# Mutating a nanobody against an Xre/MbcA/ParS-like antitoxin domain

## The starting design

The starting design is a 120-residue nanobody directed at an antitoxin Xre/MbcA/ParS-like toxin-binding domain-containing protein from Bacteroidota. Nothing here has been measured: all structures and outcomes are computed predictions.

Target sequence: MAIRRKASVVSPRLAARKVTAKVSHPASVSIIYSGMEQSENQMTPFEKMEKLHQGISKAHLERLKVRTELDYDKLSHVLSVTRSTLIKKKGEQKYSFAVGERILDLADIYSYGYKVFEDEVKFRDWMFKPNHALGGKAPYDILDNQFGRQEVRNLIGRIEYGVYS

Starting nanobody: QVQLQESGGGLVQAGGSLRLSCAASGSTSGIIEMGWYRQAPGKQRELLASILESGTTMYADSVKDRFTISRDNAKNTVYLQINSLKPEDTAVYYCNSLVFDGRRRALQYWGQGTQVTVSS

A model of the two together, with the target as the first chain:
Amino acid sequence: MAIRRKASVVSPRLAARKVTAKVSHPASVSIIYSGMEQSENQMTPFEKMEKLHQGISKAHLERLKVRTELDYDKLSHVLSVTRSTLIKKKGEQKYSFAVGERILDLADIYSYGYKVFEDEVKFRDWMFKPNHALGGKAPYDILDNQFGRQEVRNLIGRIEYGVYS
Amino acid sequence: QVQLQESGGGLVQAGGSLRLSCAASGSTSGIIEMGWYRQAPGKQRELLASILESGTTMYADSVKDRFTISRDNAKNTVYLQINSLKPEDTAVYYCNSLVFDGRRRALQYWGQGTQVTVSS
């Protein structure tokens, strides 16, 4: 069988490369959904509602943990559940709707921060640095409730649009 | 950079089995997830299964009773055992990896794919 060639072999300046047998594509990725080109901050509210009703599993949490570098202690704090609750489930086992909603919400915040900062390491560092706009608290310190999560989103938005950055 | 090489595809009769392999090479220390996808002609590429660095697996509902993903960390290789094959499983099967590369940016890398053809 001939080697698969996508739309065209074009000049290096003018086209996105097509993958052949030995070449890899870098791509944007979802925080918790494997192989998904649409990150959580790009989902509509209805798309997120659909994902929540499908259920959020231990595997999604594990991916969140890896993508954010939050350990179980930190995730327990942000998600307002015990470490035991987070750890006991395996693989495709689903968390409660409320815990799943918080997992997706955290993924949304991280996907937005990664987009805006264009540097995952810098965004993760920013989450733990004291912030004057938060009265000296780090953004991480206020993620354990919906009002704090919204305030963190607002801060990221100010950075994106150059207001109080 | 990570390169992915799939193997193990081919022609198989309905009801048969194949084991697909995907070997990763290059800067593999940052691999945090590897997975298998397929794309039939005229269809969108779909996730079948993935495995995290921790060993945690995910499966598409459509295949979780018939497909099994596994990994050999020493060889940076993932496998997809595909059983009870049906003509509708005919597709190109792709390996994918998620890698923290350089400044801990998450990047996806794709293999070239291996053809699986299931005859009735």
């Amino acid at each position: 069988m001939a080697i698969r060639r996508k739309a065209s072999v074009v000049s290096p300046r003018l086209a996105a490369r097509k993958v052949t047998a030995k070449v890899s594509h870098p791509a944007s990725v979802s925080i918790i959904y494997s192989g998904m080109e649409q990150s959580e901050n790009q989902m509509t509210p209805f798309e997120k509602m659909e994902k929540l009703h499908q259920g959020i599993s231990k595997a999604h949490l594990e991916r969140l943990k890896v993508r954010t570098e939050l350990d179980y202690d930190k995730l327990s704090h942000v998600l307002s559940v015990t470490r035991s609750t987070l750890i006991k489930k395996k693989g495709e086992q689903k968390y409660s709707f409320a815990v799943g909603e918080r997992i997706l919400d955290l993924a949304d915040i991280y996907s937005y921060g990664y987009k805006v900062f264009e540097d995952e390491v810098k965004f993760r560092d920013w989450m733990f640095k004291p912030n004057h706009a938060l009265g000296g608290k780090a953004p991480y310190d206020i993620l354990d409730n919906q009002f704090g999560r919204q305030e963190v989103r607002n801060l990221i938005g100010r950075i994106e649009y150059g207001v109080y950055s | 950079q990570v390169q992915l090489q799939e193997s193990g595809g081919g022609l198989v009769q309905a009801g048969g089995s194949l084991r697909l392999s995907c070997a990763a090479s290059g800067s593999t220390s940052g691999i945090i997830e590897m997975g298998w996808y397929r794309q039939a002609p005229g269809k969108q590429r779909e996730l079948l299964a993935s495995i995290l660095e921790s060993g945690t697996t995910m499966y598409a509902d459509s295949v979780k009773d018939r497909f099994t993903i596994s990994r050999d960390n020493a060889k940076n290789t993932v496998y997809l055992q595909i059983n009870s094959l049906k003509p509708e499983d005919t597709a190109v099967y792709y390996c994918n990896s998620l890698v923290f590369d350089g400044r801990r940016r998450a990047l996806q890398y794709w293999g070239q794919g291996t053809q699986v053809t299931v005859s009735s």

Numbering is sequential along each chain and follows no antibody scheme. The nanobody's CDR2 lies against a target helix, with Leu52, Thr56 and Met58 packing along the stretch from Ala59 to Arg63. In CDR1, Glu33 forms a salt bridge with the target's Arg63 and a hydrogen bond with its Ser34. Framework residues Tyr37 and Leu47 meet the target loop at Ser34 and Gly35, while CDR3 reaches the target's Pro26, Val29, Glu120 and Val121. Each round mutates the running best, initially this design, and is compared with it.

## Round 1: T57R

The nanobody's Thr57, in CDR2, only grazes the target's Ala59, Gly91 and Glu92. With T57R, predicted binding shows essentially no change from the running best. Arg57 merely brushes Glu92 and forms no salt bridge, so the added charge apparently goes unused. Threonine stays.

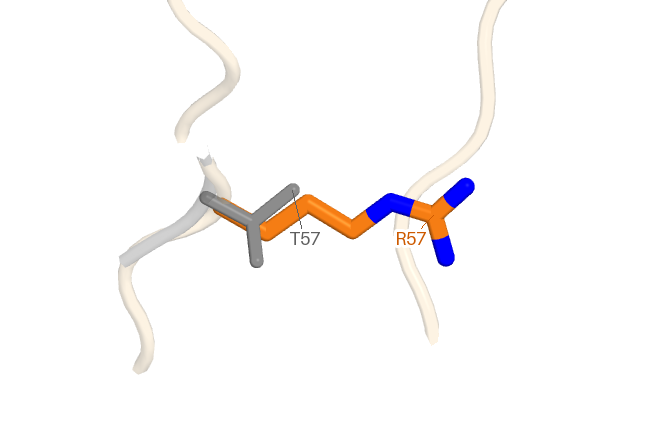
Close-up of T57R, with the old side chain gray and the new one orange; target residues, blue in these views, are too distant to be drawn here. Each close-up shows one of several predicted models, with close polar atoms joined by dashes; the text counts only contacts that most of the models share.

## Round 2: L52K and S54N

In CDR2, Leu52 packs against the target's Glu62 and Arg63, and Ser54 hydrogen-bonds to Glu62. Together, L52K and S54N are predicted to reduce affinity severely and are discarded. The variant cannot be placed reliably on the target, so its contacts are unknown. Lysine may sacrifice leucine's packing while bringing positive charge near Arg63, but its effect cannot be separated from that of the asparagine.

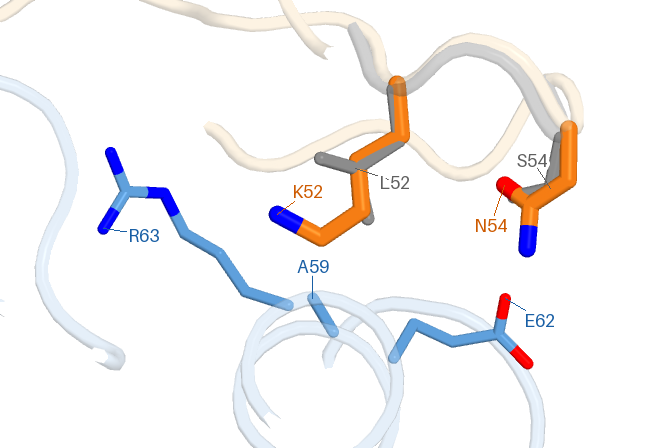
L52K and S54N laid onto the earlier design's pose, beside target Ala59, Glu62 and Arg63.

## Round 3: L98M

Leu98, in CDR3, lies at the edge of contact with the target's Val29, Arg63 and Arg67. L98M leaves predicted affinity about as it is. The flexible methionine does pack against Val29, but exchanging similarly sized hydrophobic side chains seems to gain little, and leucine is retained.

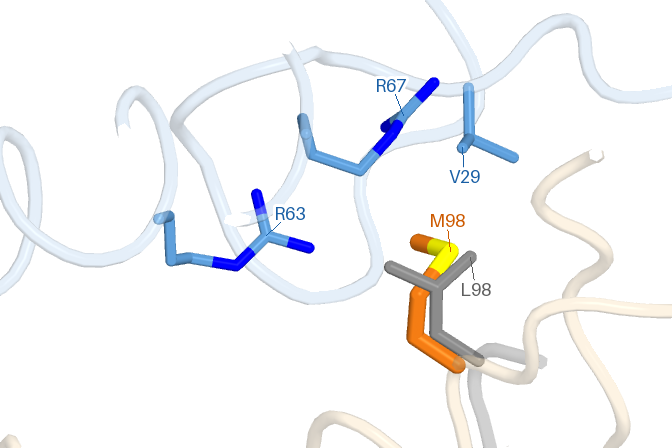
L98M with target Val29, Arg63 and Arg67.

## Round 4: S54T

S54T alters the CDR2 serine that hydrogen-bonds to the target's Glu62. Introducing it improves predicted binding, and the variant becomes the running best. Thr54 loses the hydrogen bond and only skims Glu62 and Val66, so the contacts do not explain the gain. One possibility is that the branched side chain steadies the loop.

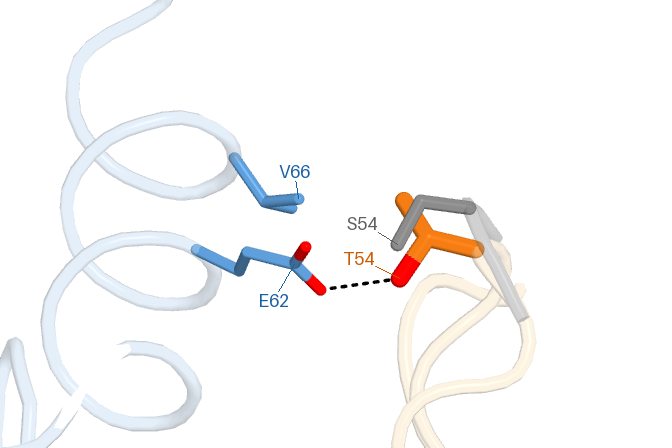
S54T with target Glu62 and Val66.

## Round 5: T54S and Y59F

T54S reverts the threonine beside the target's Glu62 and Val66, while Y59F removes the hydroxyl from a CDR2 tyrosine now scarcely in contact with the target's Glu92. The pair is a predicted regression from the running best and is dropped. Ser54 recovers its hydrogen bond to Glu62, and Phe59 packs on Glu92 and bonds to it through the backbone. Given round 4, losing threonine plausibly outweighs these contacts, although Y59F is not tested alone.

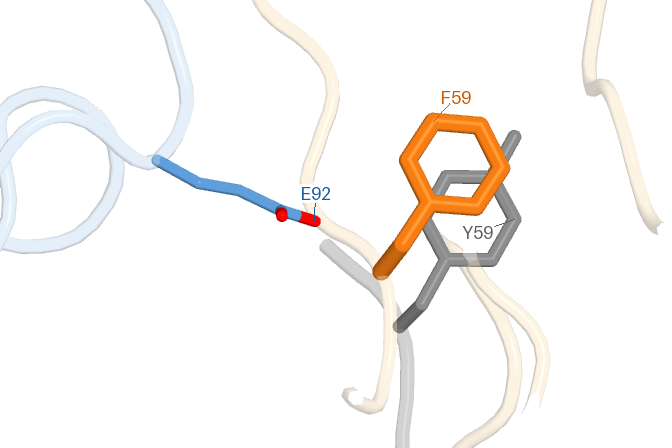
Y59F with target Glu92.

## Round 6: E53K and Q108N

Glu53 in CDR2 lightly touches the target's Val66, and Gln108 in CDR3 now makes only marginal contact with its Ser24, His25 and Val29. E53K and Q108N are jointly predicted to enhance affinity, and both are carried forward.

The pose shifts. Lys53 packs against Val66, presumably through its aliphatic stem, and Asn108 forms a backbone-to-backbone hydrogen bond with the target's Lys22. The nanobody's Arg103 also gains packing and a salt bridge with the target's Asp119. A closer fit of both loops may account for the gain, but neither mutation can be credited individually.

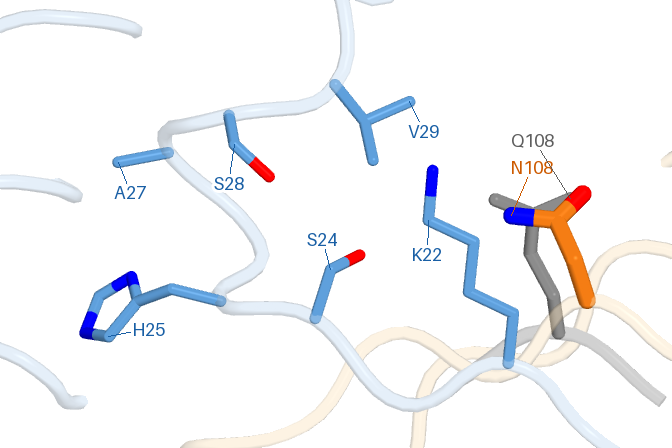
Q108N with the target segment from Lys22 to Val29, including Ser24 and His25.

## Round 7: T56Y

Thr56, in CDR2, packs against Ala59 and Glu62 of the target helix. T56Y improves predicted affinity and joins the running best. Tyr56 keeps both contacts, extends to the target's Lys58 and hydrogen-bonds to the backbone of its Gly91. Tyrosine seems well suited here because its ring can cover the helix surface while its hydroxyl reaches a neighbouring loop.

The pose moves again, which may also contribute. The nanobody's Tyr37, Leu98 and Phe100 gain packing on the target's Ser34, Arg67 and Val121, respectively, while its Arg103 gives up contacts with Asp119 and Glu120.

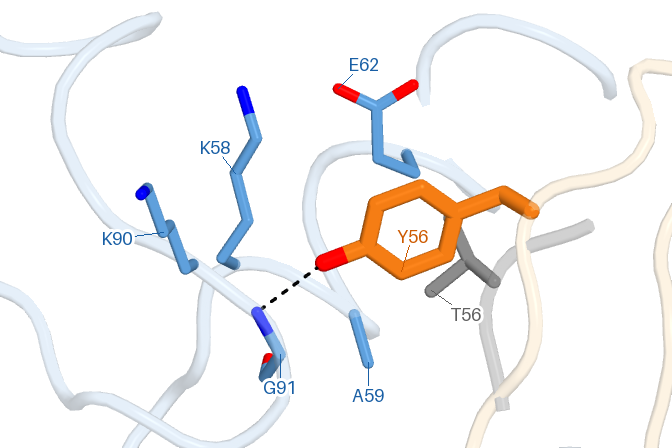
T56Y with target Lys58, Ala59, Glu62, Lys90 and Gly91.

## Round 8: A106S

Ala106, in CDR3, binds the target's Glu120 through a backbone hydrogen bond. Introducing A106S brings no appreciable shift in predicted binding, so alanine stays. Serine preserves that bond and adds one from its hydroxyl to Glu120. As the pose adjusts, the nanobody's Arg103 and Arg104 gain hydrogen bonds to the target backbone, but Phe100 and Arg104 lose packing on the target's Val121. These changes may roughly cancel.

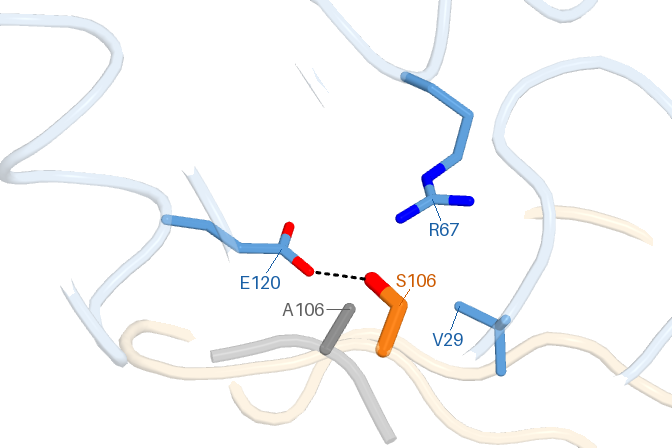
A106S with target Val29, Arg67 and Glu120.

## Round 9: S50Q

Ser50, in CDR2, initially hydrogen-bonded to the target's Ser34 but now hardly reaches it. S50Q is a predicted step back from the running best and is rejected. Gln50 does hydrogen-bond to Ser34, but the pose shifts: the nanobody loses the packing of Glu33 on Arg63, that of Leu47 on Ser34, and the backbone bond from Tyr59 to Glu92. The longer side chain probably wedges apart surfaces that already fit.

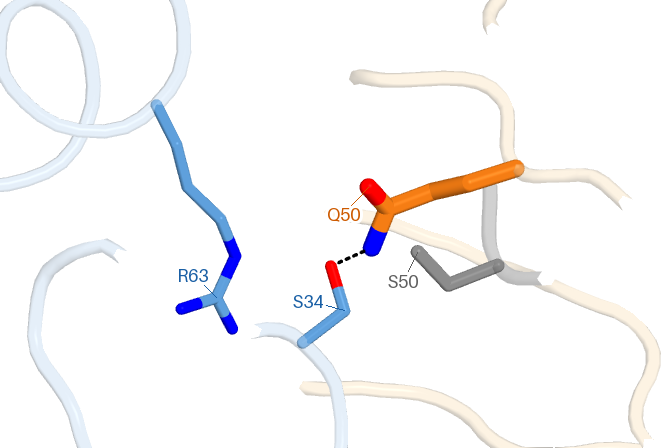
S50Q with target Ser34 and Arg63.

## Round 10: R105N

Arg105, in CDR3, rests against the target's Pro26 and Glu118. R105N is predicted to be roughly affinity-neutral and is not adopted. Asn105 keeps those contacts, adds packing on Glu120 and hydrogen-bonds to the target backbone at Tyr114 and Asp119. The neighbouring Arg104 loses its packing on the target's Val121, which may offset the additions.

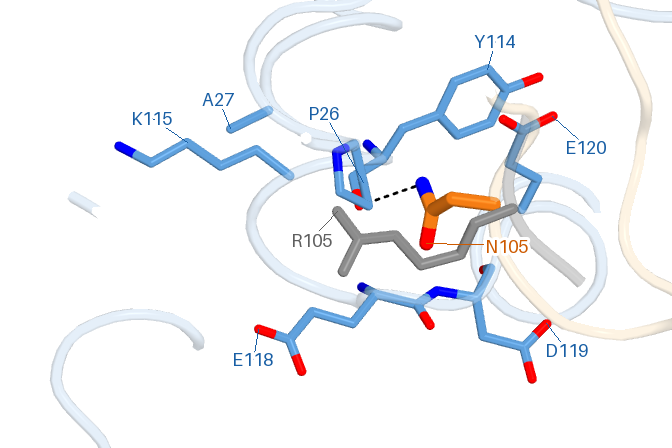
R105N with target residues including Pro26, Tyr114, Glu118, Asp119 and Glu120.

## Round 11: R105K

R105K replaces the same arginine, packed on the target's Pro26 and Glu118, while preserving its charge. Predicted affinity remains much as it is, and arginine stays. Lys105 packs only on Glu118. Together with the asparagine result, this suggests that neither the charge nor the Pro26 contact is essential at this position.

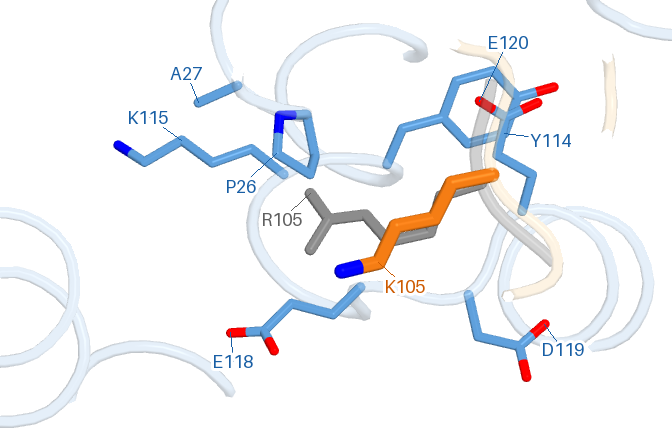
R105K with target residues including Pro26, Glu118 and Glu120.

## Round 12: R103N

Arg103, in CDR3, now makes only glancing contact with the target's Glu118. Introducing R103N produces no clear shift in predicted binding, and it is set aside. Asn103 is equally peripheral, which probably explains the tolerance. Elsewhere, the nanobody's Tyr59 loses its backbone bond to Glu92 without evident cost.

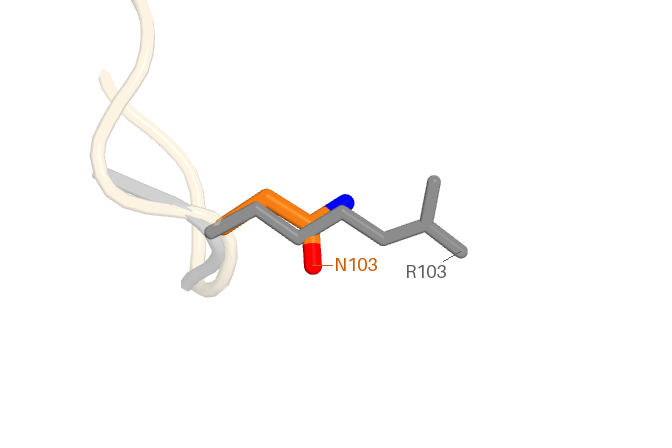
R103N, with no target residue near enough to be drawn.

## Round 13: L107V

Leu107, in CDR3, packs on the target's hydrophobic Val23 and Pro26. L107V is predicted to bind about as well as the running best, which keeps its leucine. Valine retains both contacts, suggesting that a shorter aliphatic side chain is enough for this patch.

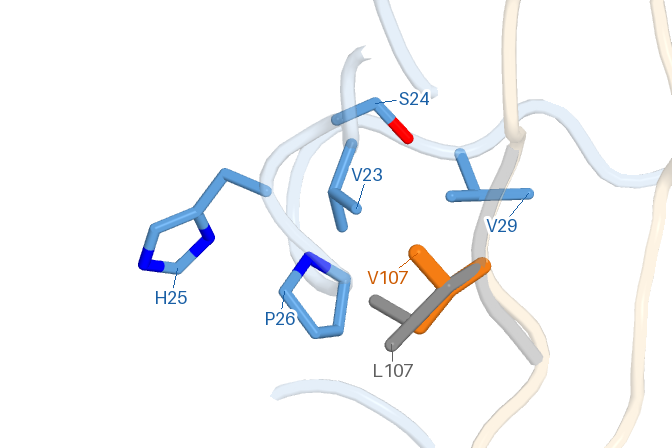
L107V with target Val23, Ser24, His25, Pro26 and Val29.

## Round 14: Y59H

Tyr59, in CDR2, hydrogen-bonds through its backbone to the target's Glu92. Y59H is approximately affinity-neutral in the prediction and is not carried forward. His59 only brushes Glu92, but in a shifted pose the nanobody's Asp61 supplies a backbone bond to it instead. The nanobody's Lys53 and Arg103 gain packing while Arg104, Arg105 and Leu107 each lose some, so contacts appear to be redistributed with little net effect.

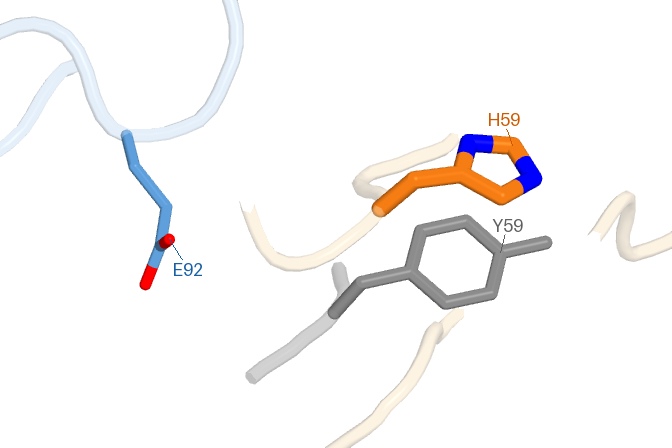
Y59H with target Glu92.

## Round 15: M58I

Met58, in CDR2, packs on the target's Ala59. M58I leaves predicted affinity essentially unchanged, and methionine stays. Isoleucine covers the same alanine, apparently an adequate hydrophobic substitute. The nanobody's Lys53 gains packing on Val66, while Tyr56 loses its packing on Ala59 and Tyr59 its bond to Glu92.

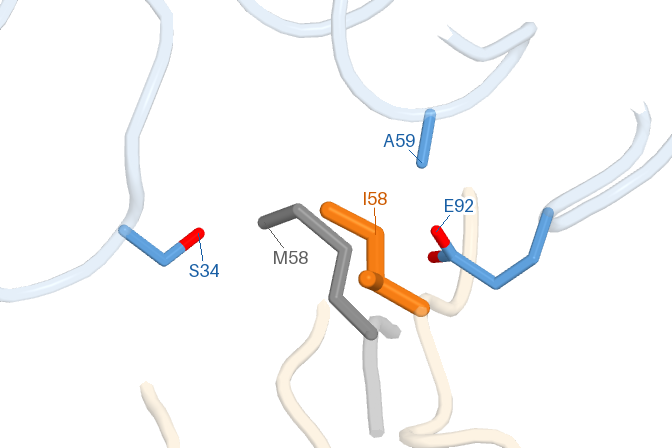
M58I with target Ser34, Ala59 and Glu92.

## The final design

The best design overall comes from round 7 and carries E53K, S54T, T56Y and Q108N. It is predicted to bind far better than the starting nanobody, with a confidently modelled interface.

Final nanobody: QVQLQESGGGLVQAGGSLRLSCAASGSTSGIIEMGWYRQAPGKQRELLASILKTGYTMYADSVKDRFTISRDNAKNTVYLQINSLKPEDTAVYYCNSLVFDGRRRALNYWGQGTQVTVSS

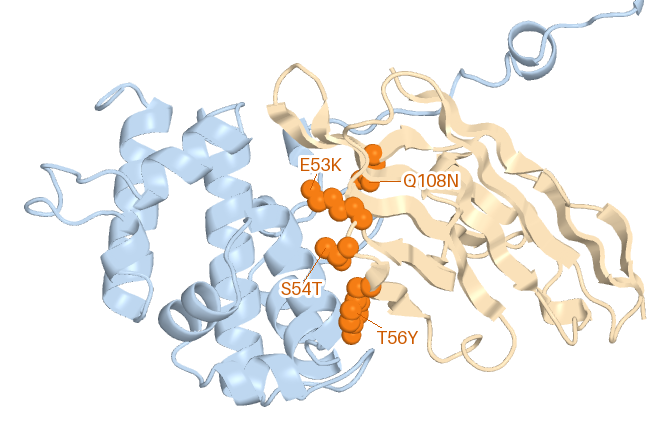
The whole final complex, with the target pale blue, the nanobody pale orange and side chains that differ from the start as orange spheres.

## What this target wants from a binder

The predictions favor a binder that covers the target helix from Lys58 to Arg67. In the nanobody, this means tyrosine at 56 to span the helix and reach Gly91, and threonine over serine at 54. Leu52 and a hydrophobic residue at 58 supply packing, while Glu33, never varied, pairs with the target's Arg63. Lys53 and Asn108 are favored as a pair.

The other modelled anchors lie in CDR3 and the framework. The nanobody's Phe100 and Arg104 pack on the target's Val121, and Arg104 forms a salt bridge with Asp119. An aliphatic residue at 107 covers the target's Val23 and Pro26. Asn108 and Trp110 pair with the target backbone at Ser24 and Lys22, and Tyr37 and Leu47 hold the loop at Ser34. Nanobody positions 57, 59, 98, 103, 105 and 106 tolerate the single substitutions tried without a predicted gain.

The predictions argue against lengthening Ser50 to glutamine and against combining Lys52 with Asn54. They also caution against pursuing hydrogen bonds for their own sake, since those made by side chains at 50, 54, 105 and 106 bring no predicted advantage.